Designing a nanobody against a bacterial UPF0033 protein

We start with a nanobody modelled against a largely helical face of its target, a bacterial UPF0033 domain-containing protein. Nothing here comes from a binding experiment; every structure and effect is a prediction.

The starting nanobody: QVQLQESGGGVVGPGGSLRLACAFSGRNSSTYLMAWFRQTPGEERDFVAAIIGDGSGASYGDFVEGRFTITRDNAKNTVNLQMNFLKPEDTADYYCAAVRLRYSGDPPVYWGQGTQVTVSS

The target, possibly one domain of the full protein: MASDSEVDVGEMGCGELIITLMRAMKPLKTGQVLKVRALDPGAFADIPAWCKMRGYELLAVPGKGNNDRYYIKKR

A model of the two together, with the target as the first chain:
Amino acid sequence: MASDSEVDVGEMGCGELIITLMRAMKPLKTGQVLKVRALDPGAFADIPAWCKMRGYELLAVPGKGNNDRYYIKKR
Amino acid sequence: QVQLQESGGGVVGPGGSLRLACAFSGRNSSTYLMAWFRQTPGEERDFVAAIIGDGSGASYGDFVEGRFTITRDNAKNTVNLQMNFLKPEDTADYYCAAVRLRYSGDPPVYWGQGTQVTVSS
Repeated sequence: MASDSEVDVGEMGCGELIITLMRAMKPLKTGQVLKVRALDPGAFADIPAWCKMRGYELLAVPGKGNNDRYYIKKR
Repeated sequence: QVQLQESGGGVVGPGGSLRLACAFSGRNSSTYLMAWFRQTPGEERDFVAAIIGDGSGASYGDFVEGRFTITRDNAKNTVNLQMNFLKPEDTADYYCAAVRLRYSGDPPVYWGQGTQVTVSS
């Protein structure tokens, strides 16, 4: 899946994860996509919750053990 | 369960200050992402500021330009927005919002009722 920007947050979790993603999304324009590599299991709950509040479109989440990517479209 | 109630809105001249408060009526507010948004009629809600409920960090919308500060008051179970150097462009309804982190059950976003801020010359 194509993306306009990428961030690798590694095993970052909780608030640090979300704050880092907020900063990564800030320079993007409406319609652009952020690719996120996130290894913390809590990201699977937290990224969707944050996207729901912000109104971002969550295009993809990890589906398999080696797939640790999230794709988030700025609306 | 969770209820959010905003207060502190009002009318102020350009360059003035206001302090908004958002009272959180639930348990474990530290597990929530808390935020302020604003809205003018006919527009979508615009992001103002967010704070992680445990105080670990905050983020701001571009238009804030260092003028607003979001803080958490654990003793009062509130999240506050200090707004300085207000401009007419800041006139809007300001809404508090919260969503639980670390919850896999598709948590709802809670919204307050809004508090009006009017900056007039």

Numbering runs sequentially along each chain, with no antibody scheme. The binder's Leu33, Ala35, Phe37, Val99 and Val109 gather around target Met53. Its CDR2 loop lies along the target helix carrying Gly15, Ile19 and Met22, while Arg102 in CDR3 reaches target Asp40. This is our reference, the best design so far, on which each new design is built and against which it is judged.

R102P is predicted to impair binding severely. The arginine forms a salt bridge with target Asp40, rests against Cys14 and makes a backbone hydrogen bond to Asp46. Proline has neither the charge nor a backbone NH, which may explain why the binder can no longer be placed reliably.

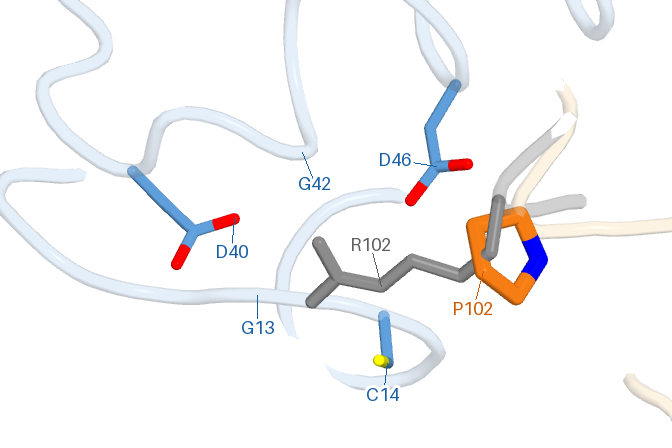
R102P is shown near target Cys14, Asp40 and Asp46, with the old side chain gray, the new one orange and target residues blue. Each close-up shows one of several predicted models, with close polar atoms joined by dashes; the text counts only contacts that most of the models share.

Together, S56D in CDR2 and Y103K in CDR3 are predicted to impair binding. Position 56 loses its faint contact with target Gly15, while lysine grazes target Ala45 as tyrosine did. Binder Ile52 also leaves target Ile19. We cannot separate the mutations' effects.

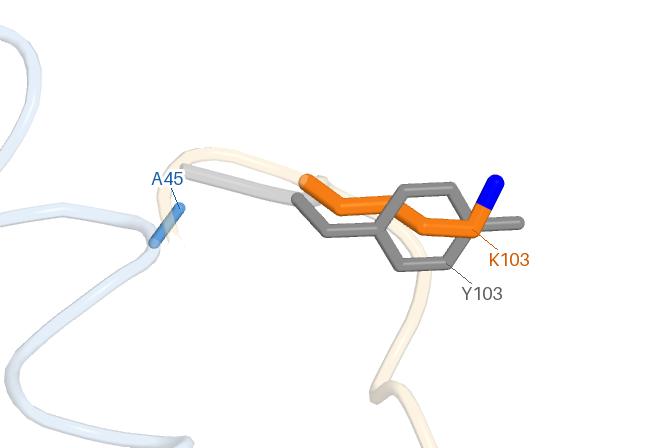
Y103K is shown beside target Ala45.

Pairing I52T in CDR2 with A98Y in CDR3 is predicted to improve binding. Threonine keeps target Gly15 and Ile19 but gives up Ile18, and position 98 still only brushes target Met53. Binder Asp54 and Ser56 gain hydrogen bonds to the target's Gly15 backbone, and binder Thr31 meets target Cys14. A smaller residue at 52 may let CDR2 settle closer, though neither mutation is tested alone. Both enter the reference.

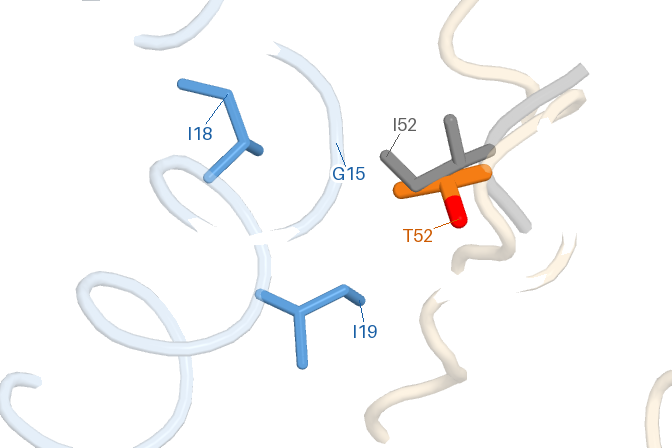
I52T is shown with target Gly15, Ile18 and Ile19.

V99T, in CDR3, is predicted to impair binding. Valine covers target Ala49 and Met53, whereas threonine keeps only Met53, which binder Ala97 now also touches. The shapes are similar, so the hydroxyl probably suits this nonpolar patch poorly.

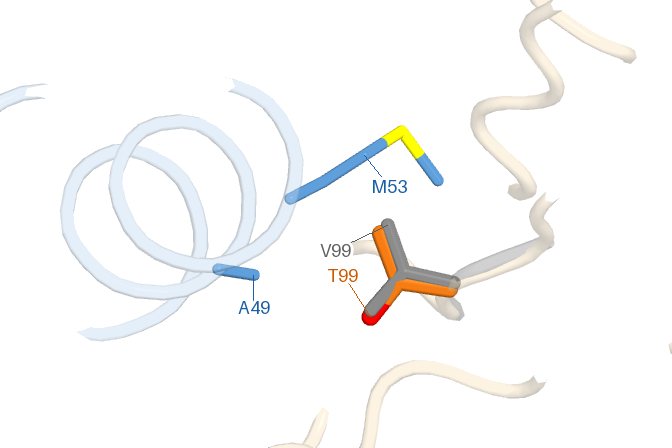
V99T is shown with target Ala49 and Met53.

With Y98I, the prediction is improved binding. Tyrosine skims target Met53 and isoleucine has no lasting target contact, so the benefit is presumably indirect, perhaps through the shape of CDR3. Binder Ala35 gains contact with target Met53, and binder Pro108 with target Ala49, although some packing against target Cys14, Gly15 and Trp50 goes. The reference now carries Thr52 and Ile98.

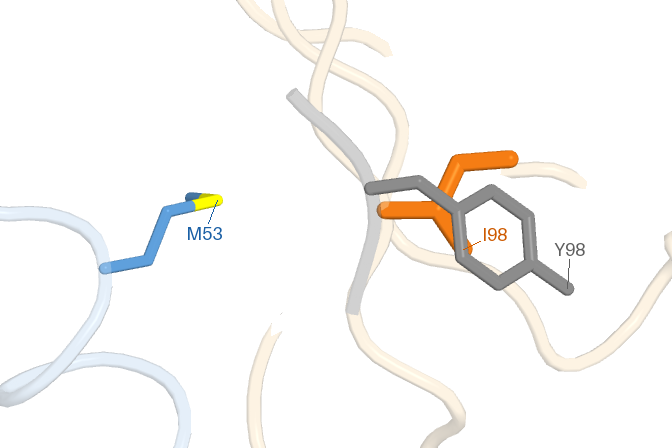
Y98I is shown beside target Met53.

A58T, in CDR2, is predicted to leave binding essentially unchanged. Alanine lies at the fringe of target Ile19 and Arg23, and threonine gains a backbone hydrogen bond to Arg23. An added bond need not bring a net benefit, and the reference keeps alanine.

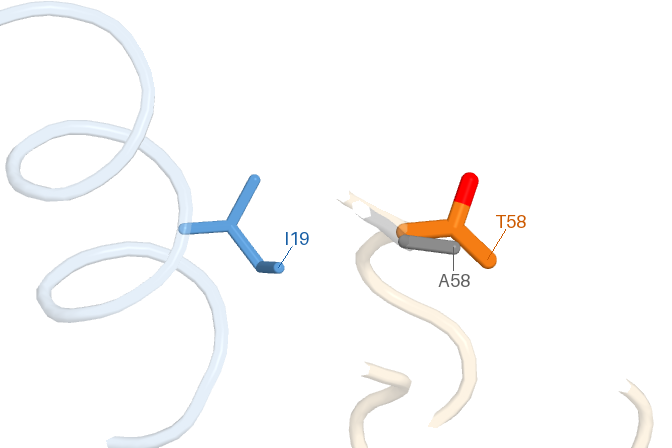
A58T is shown beside target Ile19.

P108L, in CDR3, is predicted to impair binding greatly. Proline sits against target Ala49, and with leucine no dependable arrangement emerges. The ring may be holding the loop in shape as well as supplying a compact contact.

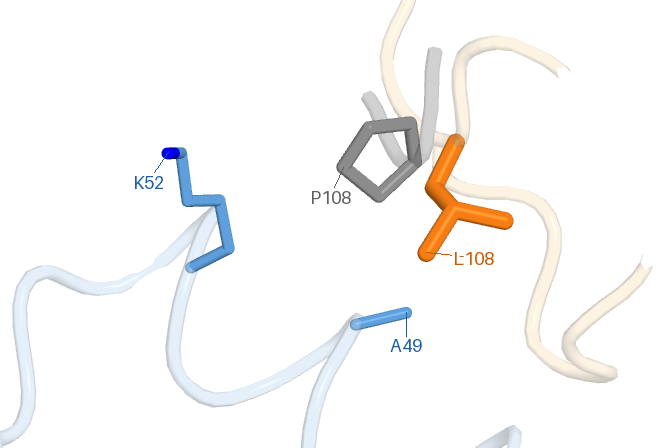
P108L is laid onto the earlier design's pose, near target Ala49 and Lys52.

For R102E, binding is predicted to be heavily impaired. The arginine's salt bridge partner, target Asp40, would now face another negative charge. Repulsion plausibly contributes, but the modelled complex is too uncertain to show new contacts.

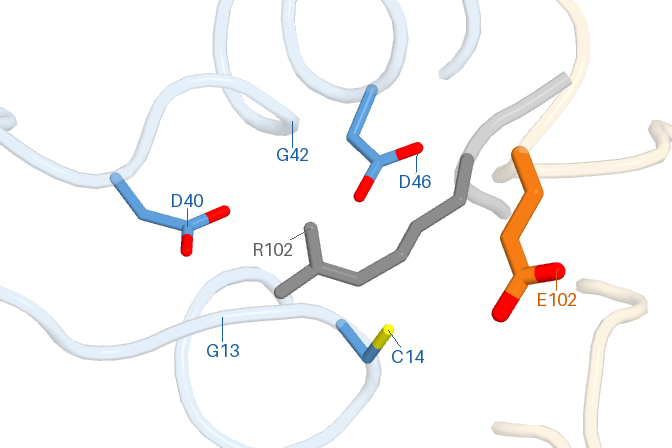
R102E is shown with target Cys14, Asp40 and Asp46.

Combining G57S in CDR2 with V109T in CDR3 is predicted to impair binding sharply. Serine presses on target Ile19, which glycine hardly reaches, but binder Asp54 and Ser56 lose their bonds to target Gly15. Threonine keeps valine's contact with target Met53 and loses Lys52. Either mutation could be responsible.

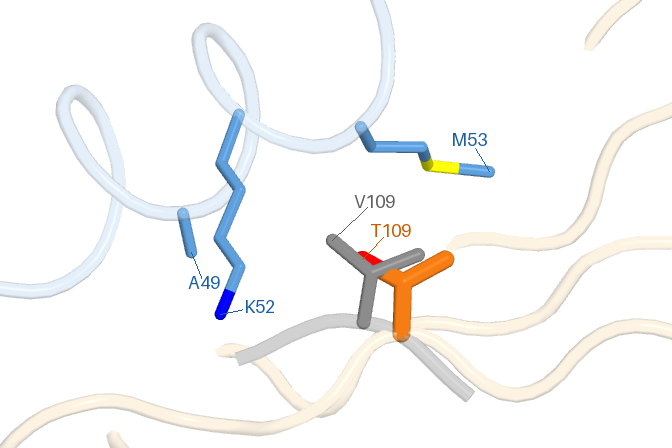
V109T is shown with target Ala49, Lys52 and Met53.

G57F on its own is predicted to impair binding severely. The ring adds contact with target Glu16 and Ile19, yet the hydrogen bonds from binder Asp54 and Ser56 to the target backbone disappear. Both designs that replace Gly57 lose the bonds to target Gly15, suggesting that this turn needs glycine's small size or flexibility.

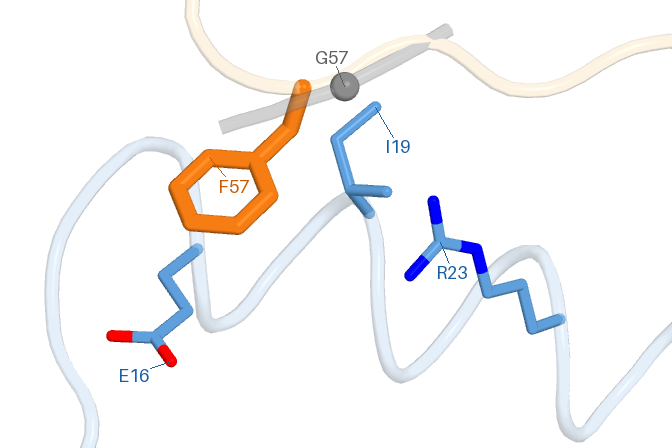
G57F is shown with target Glu16, Ile19 and Arg23.

R102N is predicted to impair binding by a wide margin. Asparagine retains the backbone hydrogen bond to target Asp46 but loses Cys14 and the Asp40 salt bridge. Taken with proline and glutamate, this points to arginine's reach and positive charge as what matters.

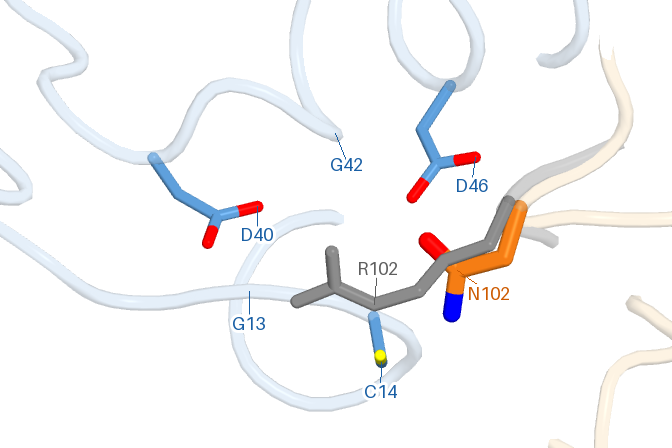
R102N is shown with target Cys14, Asp40 and Asp46.

D54E and A58P, both in CDR2, are together predicted to impair binding greatly. The longer glutamate loses aspartate's hydrogen bond to target Gly15, and binder Ser56 loses its bond there too. Proline makes no sustained contact and may also distort the loop.

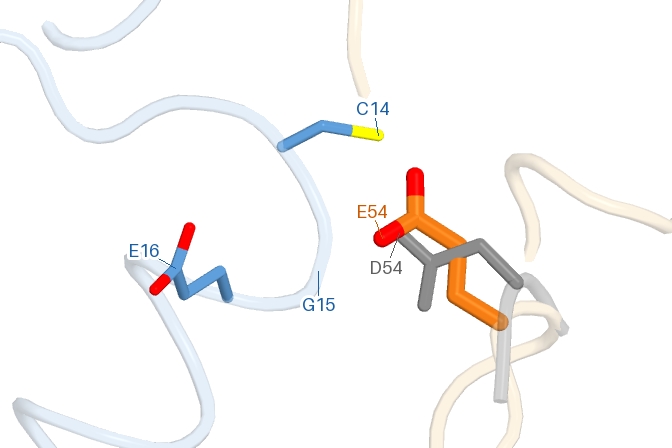
D54E is shown with target Cys14, Gly15 and Glu16.

In CDR1, L33V is predicted to impair binding drastically. Leucine spans target Ile18, Met22 and Met53, while the valine design finds no convincing placement. Valine is also hydrophobic, but probably too short to bridge these helices.

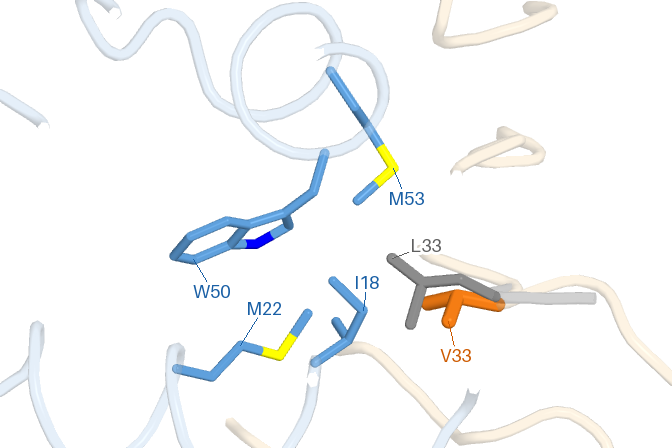
L33V is laid onto the earlier design's pose, near target Ile18, Met22, Trp50 and Met53.

L33F with D54Q is predicted to impair binding strongly. Phenylalanine keeps leucine's partners and adds target Ile19, but binder Ala35 loses target Met53. Glutamine holds no stable contact, and the CDR2 hydrogen bonds to target Gly15 and Glu16 vanish. This pair cannot tell us whether phenylalanine alone would be tolerated.

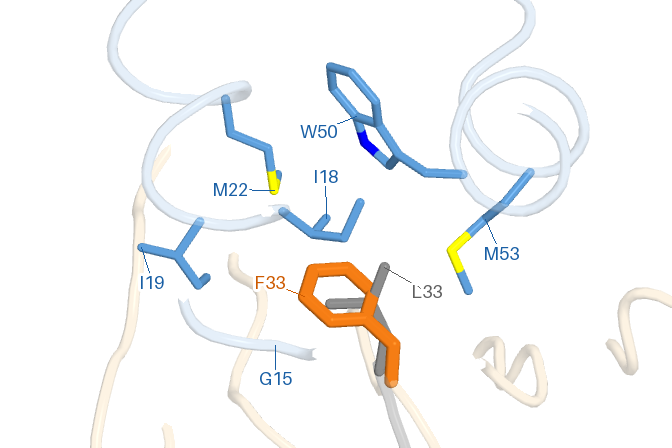
L33F is shown with target Ile18, Ile19, Met22 and Met53.

S59K, in CDR2, brings a large predicted impairment of binding. Serine fits against target Met22, and with lysine the binder's position becomes uncertain. A long, charged side chain is probably hard to accommodate beside that methionine.

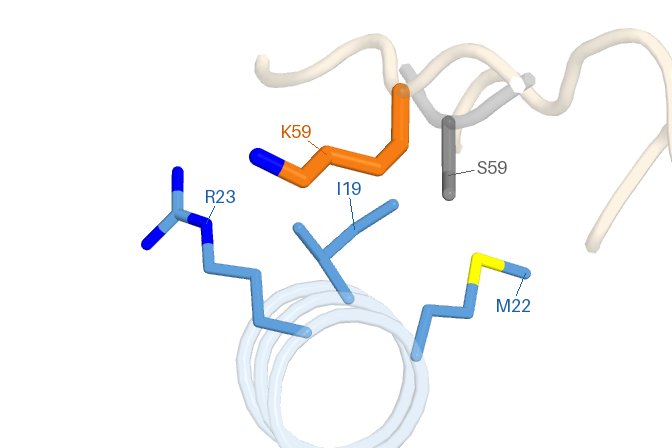
S59K is shown with target Ile19, Met22 and Arg23.

V109L is predicted to impair binding. Leucine touches target Lys52 and Met53 just as valine does, so its own contacts don't explain the result. Elsewhere the changes are mixed: binder Asp106 gains a salt bridge to target Lys52, while framework residues Phe37 and Asp62 lose target Arg54 and Lys26, respectively.

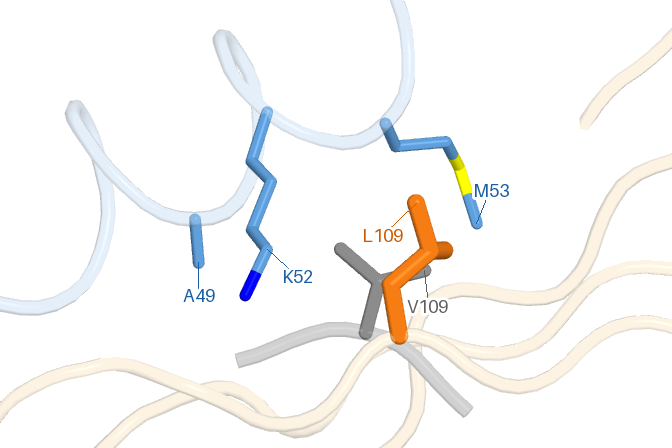
V109L is shown with target Ala49, Lys52 and Met53.

When D54N comes with S59G, binding is predicted to be severely impaired. Asparagine loses aspartate's bond to target Gly15, and glycine scarcely reaches target Met22. Binder Ser56 and Tyr60 also lose their hydrogen bonds to the target. Lost charge, a looser loop or both could be the cause.

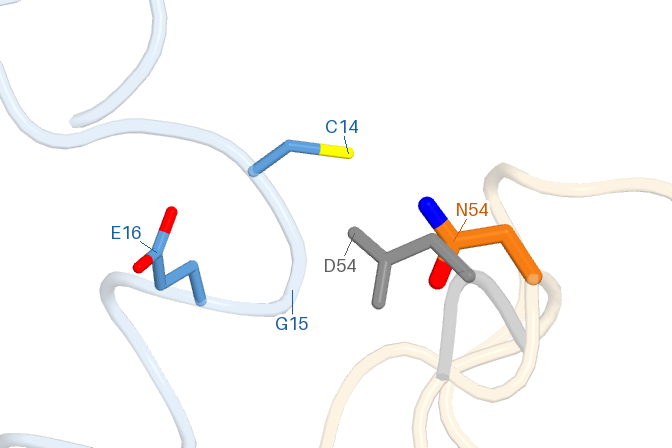
D54N is shown with target Cys14, Gly15 and Glu16.

D54L alone is predicted to impair binding greatly. Leucine's side chain cannot hydrogen bond to target Gly15, and binder Ser56 loses its bonds as well. Target Gly15 begins a helix, where exposed backbone NH groups often welcome a short, negatively charged side chain. That would fit the loss of this bond with glutamate, glutamine and asparagine too.

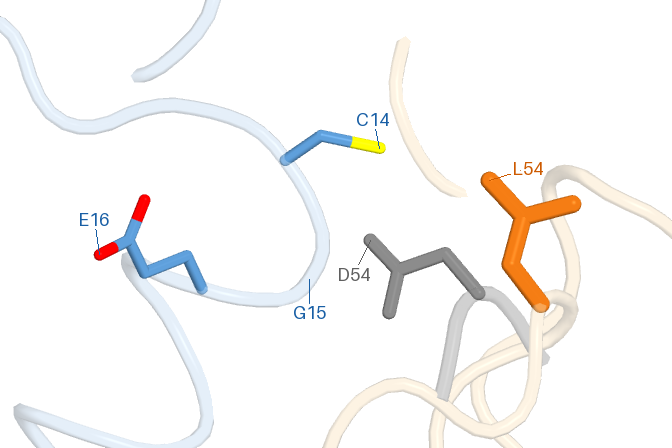
D54L is shown with target Cys14, Gly15 and Glu16.

The best design overall carries I52T and A98I, the latter reached by way of tyrosine. It is predicted to improve binding greatly over the start, and its interface is modelled with confidence.

Its sequence is: QVQLQESGGGVVGPGGSLRLACAFSGRNSSTYLMAWFRQTPGEERDFVAAITGDGSGASYGDFVEGRFTITRDNAKNTVNLQMNFLKPEDTADYYCAIVRLRYSGDPPVYWGQGTQVTVSS

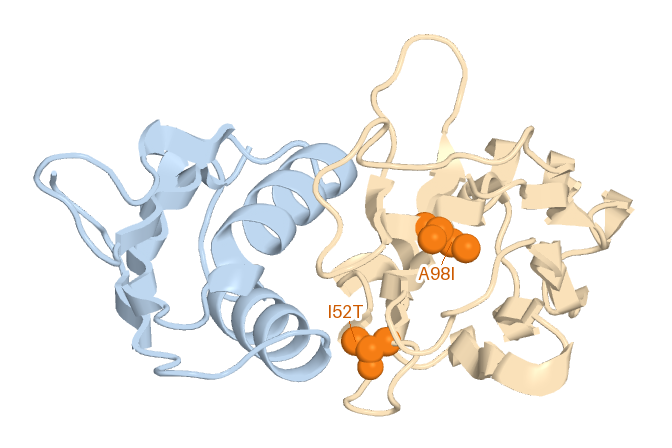
The whole final complex is shown with the target pale blue, the binder pale orange and the side chains of binder Thr52 and Ile98 as orange spheres.

So what does this target want? The predictions favor a closely fitted nonpolar surface over target Met22, Ala49 and Met53, supplied by binder Leu33, Ala35, Phe37, Ala50, Val99, Pro108 and Val109. Around it, they favor binder Arg102 reaching target Asp40, and binder Asp54 and Ser56 bonding to the start of the target's Gly15 helix. In the binder, that arrangement goes with threonine at 52, glycine at 57, a small serine at 59 and isoleucine in a supporting role at 98, while framework Tyr60 and Asp62 hold target Lys26.

The predictions argue against replacing the binder's Arg102, Asp54, Gly57 or Pro108, shortening Leu33, making Val99 polar, enlarging Val109 or putting lysine at 59. In these models, extra packing does not rescue a design that loses the CDR2 hydrogen bonds to the target backbone.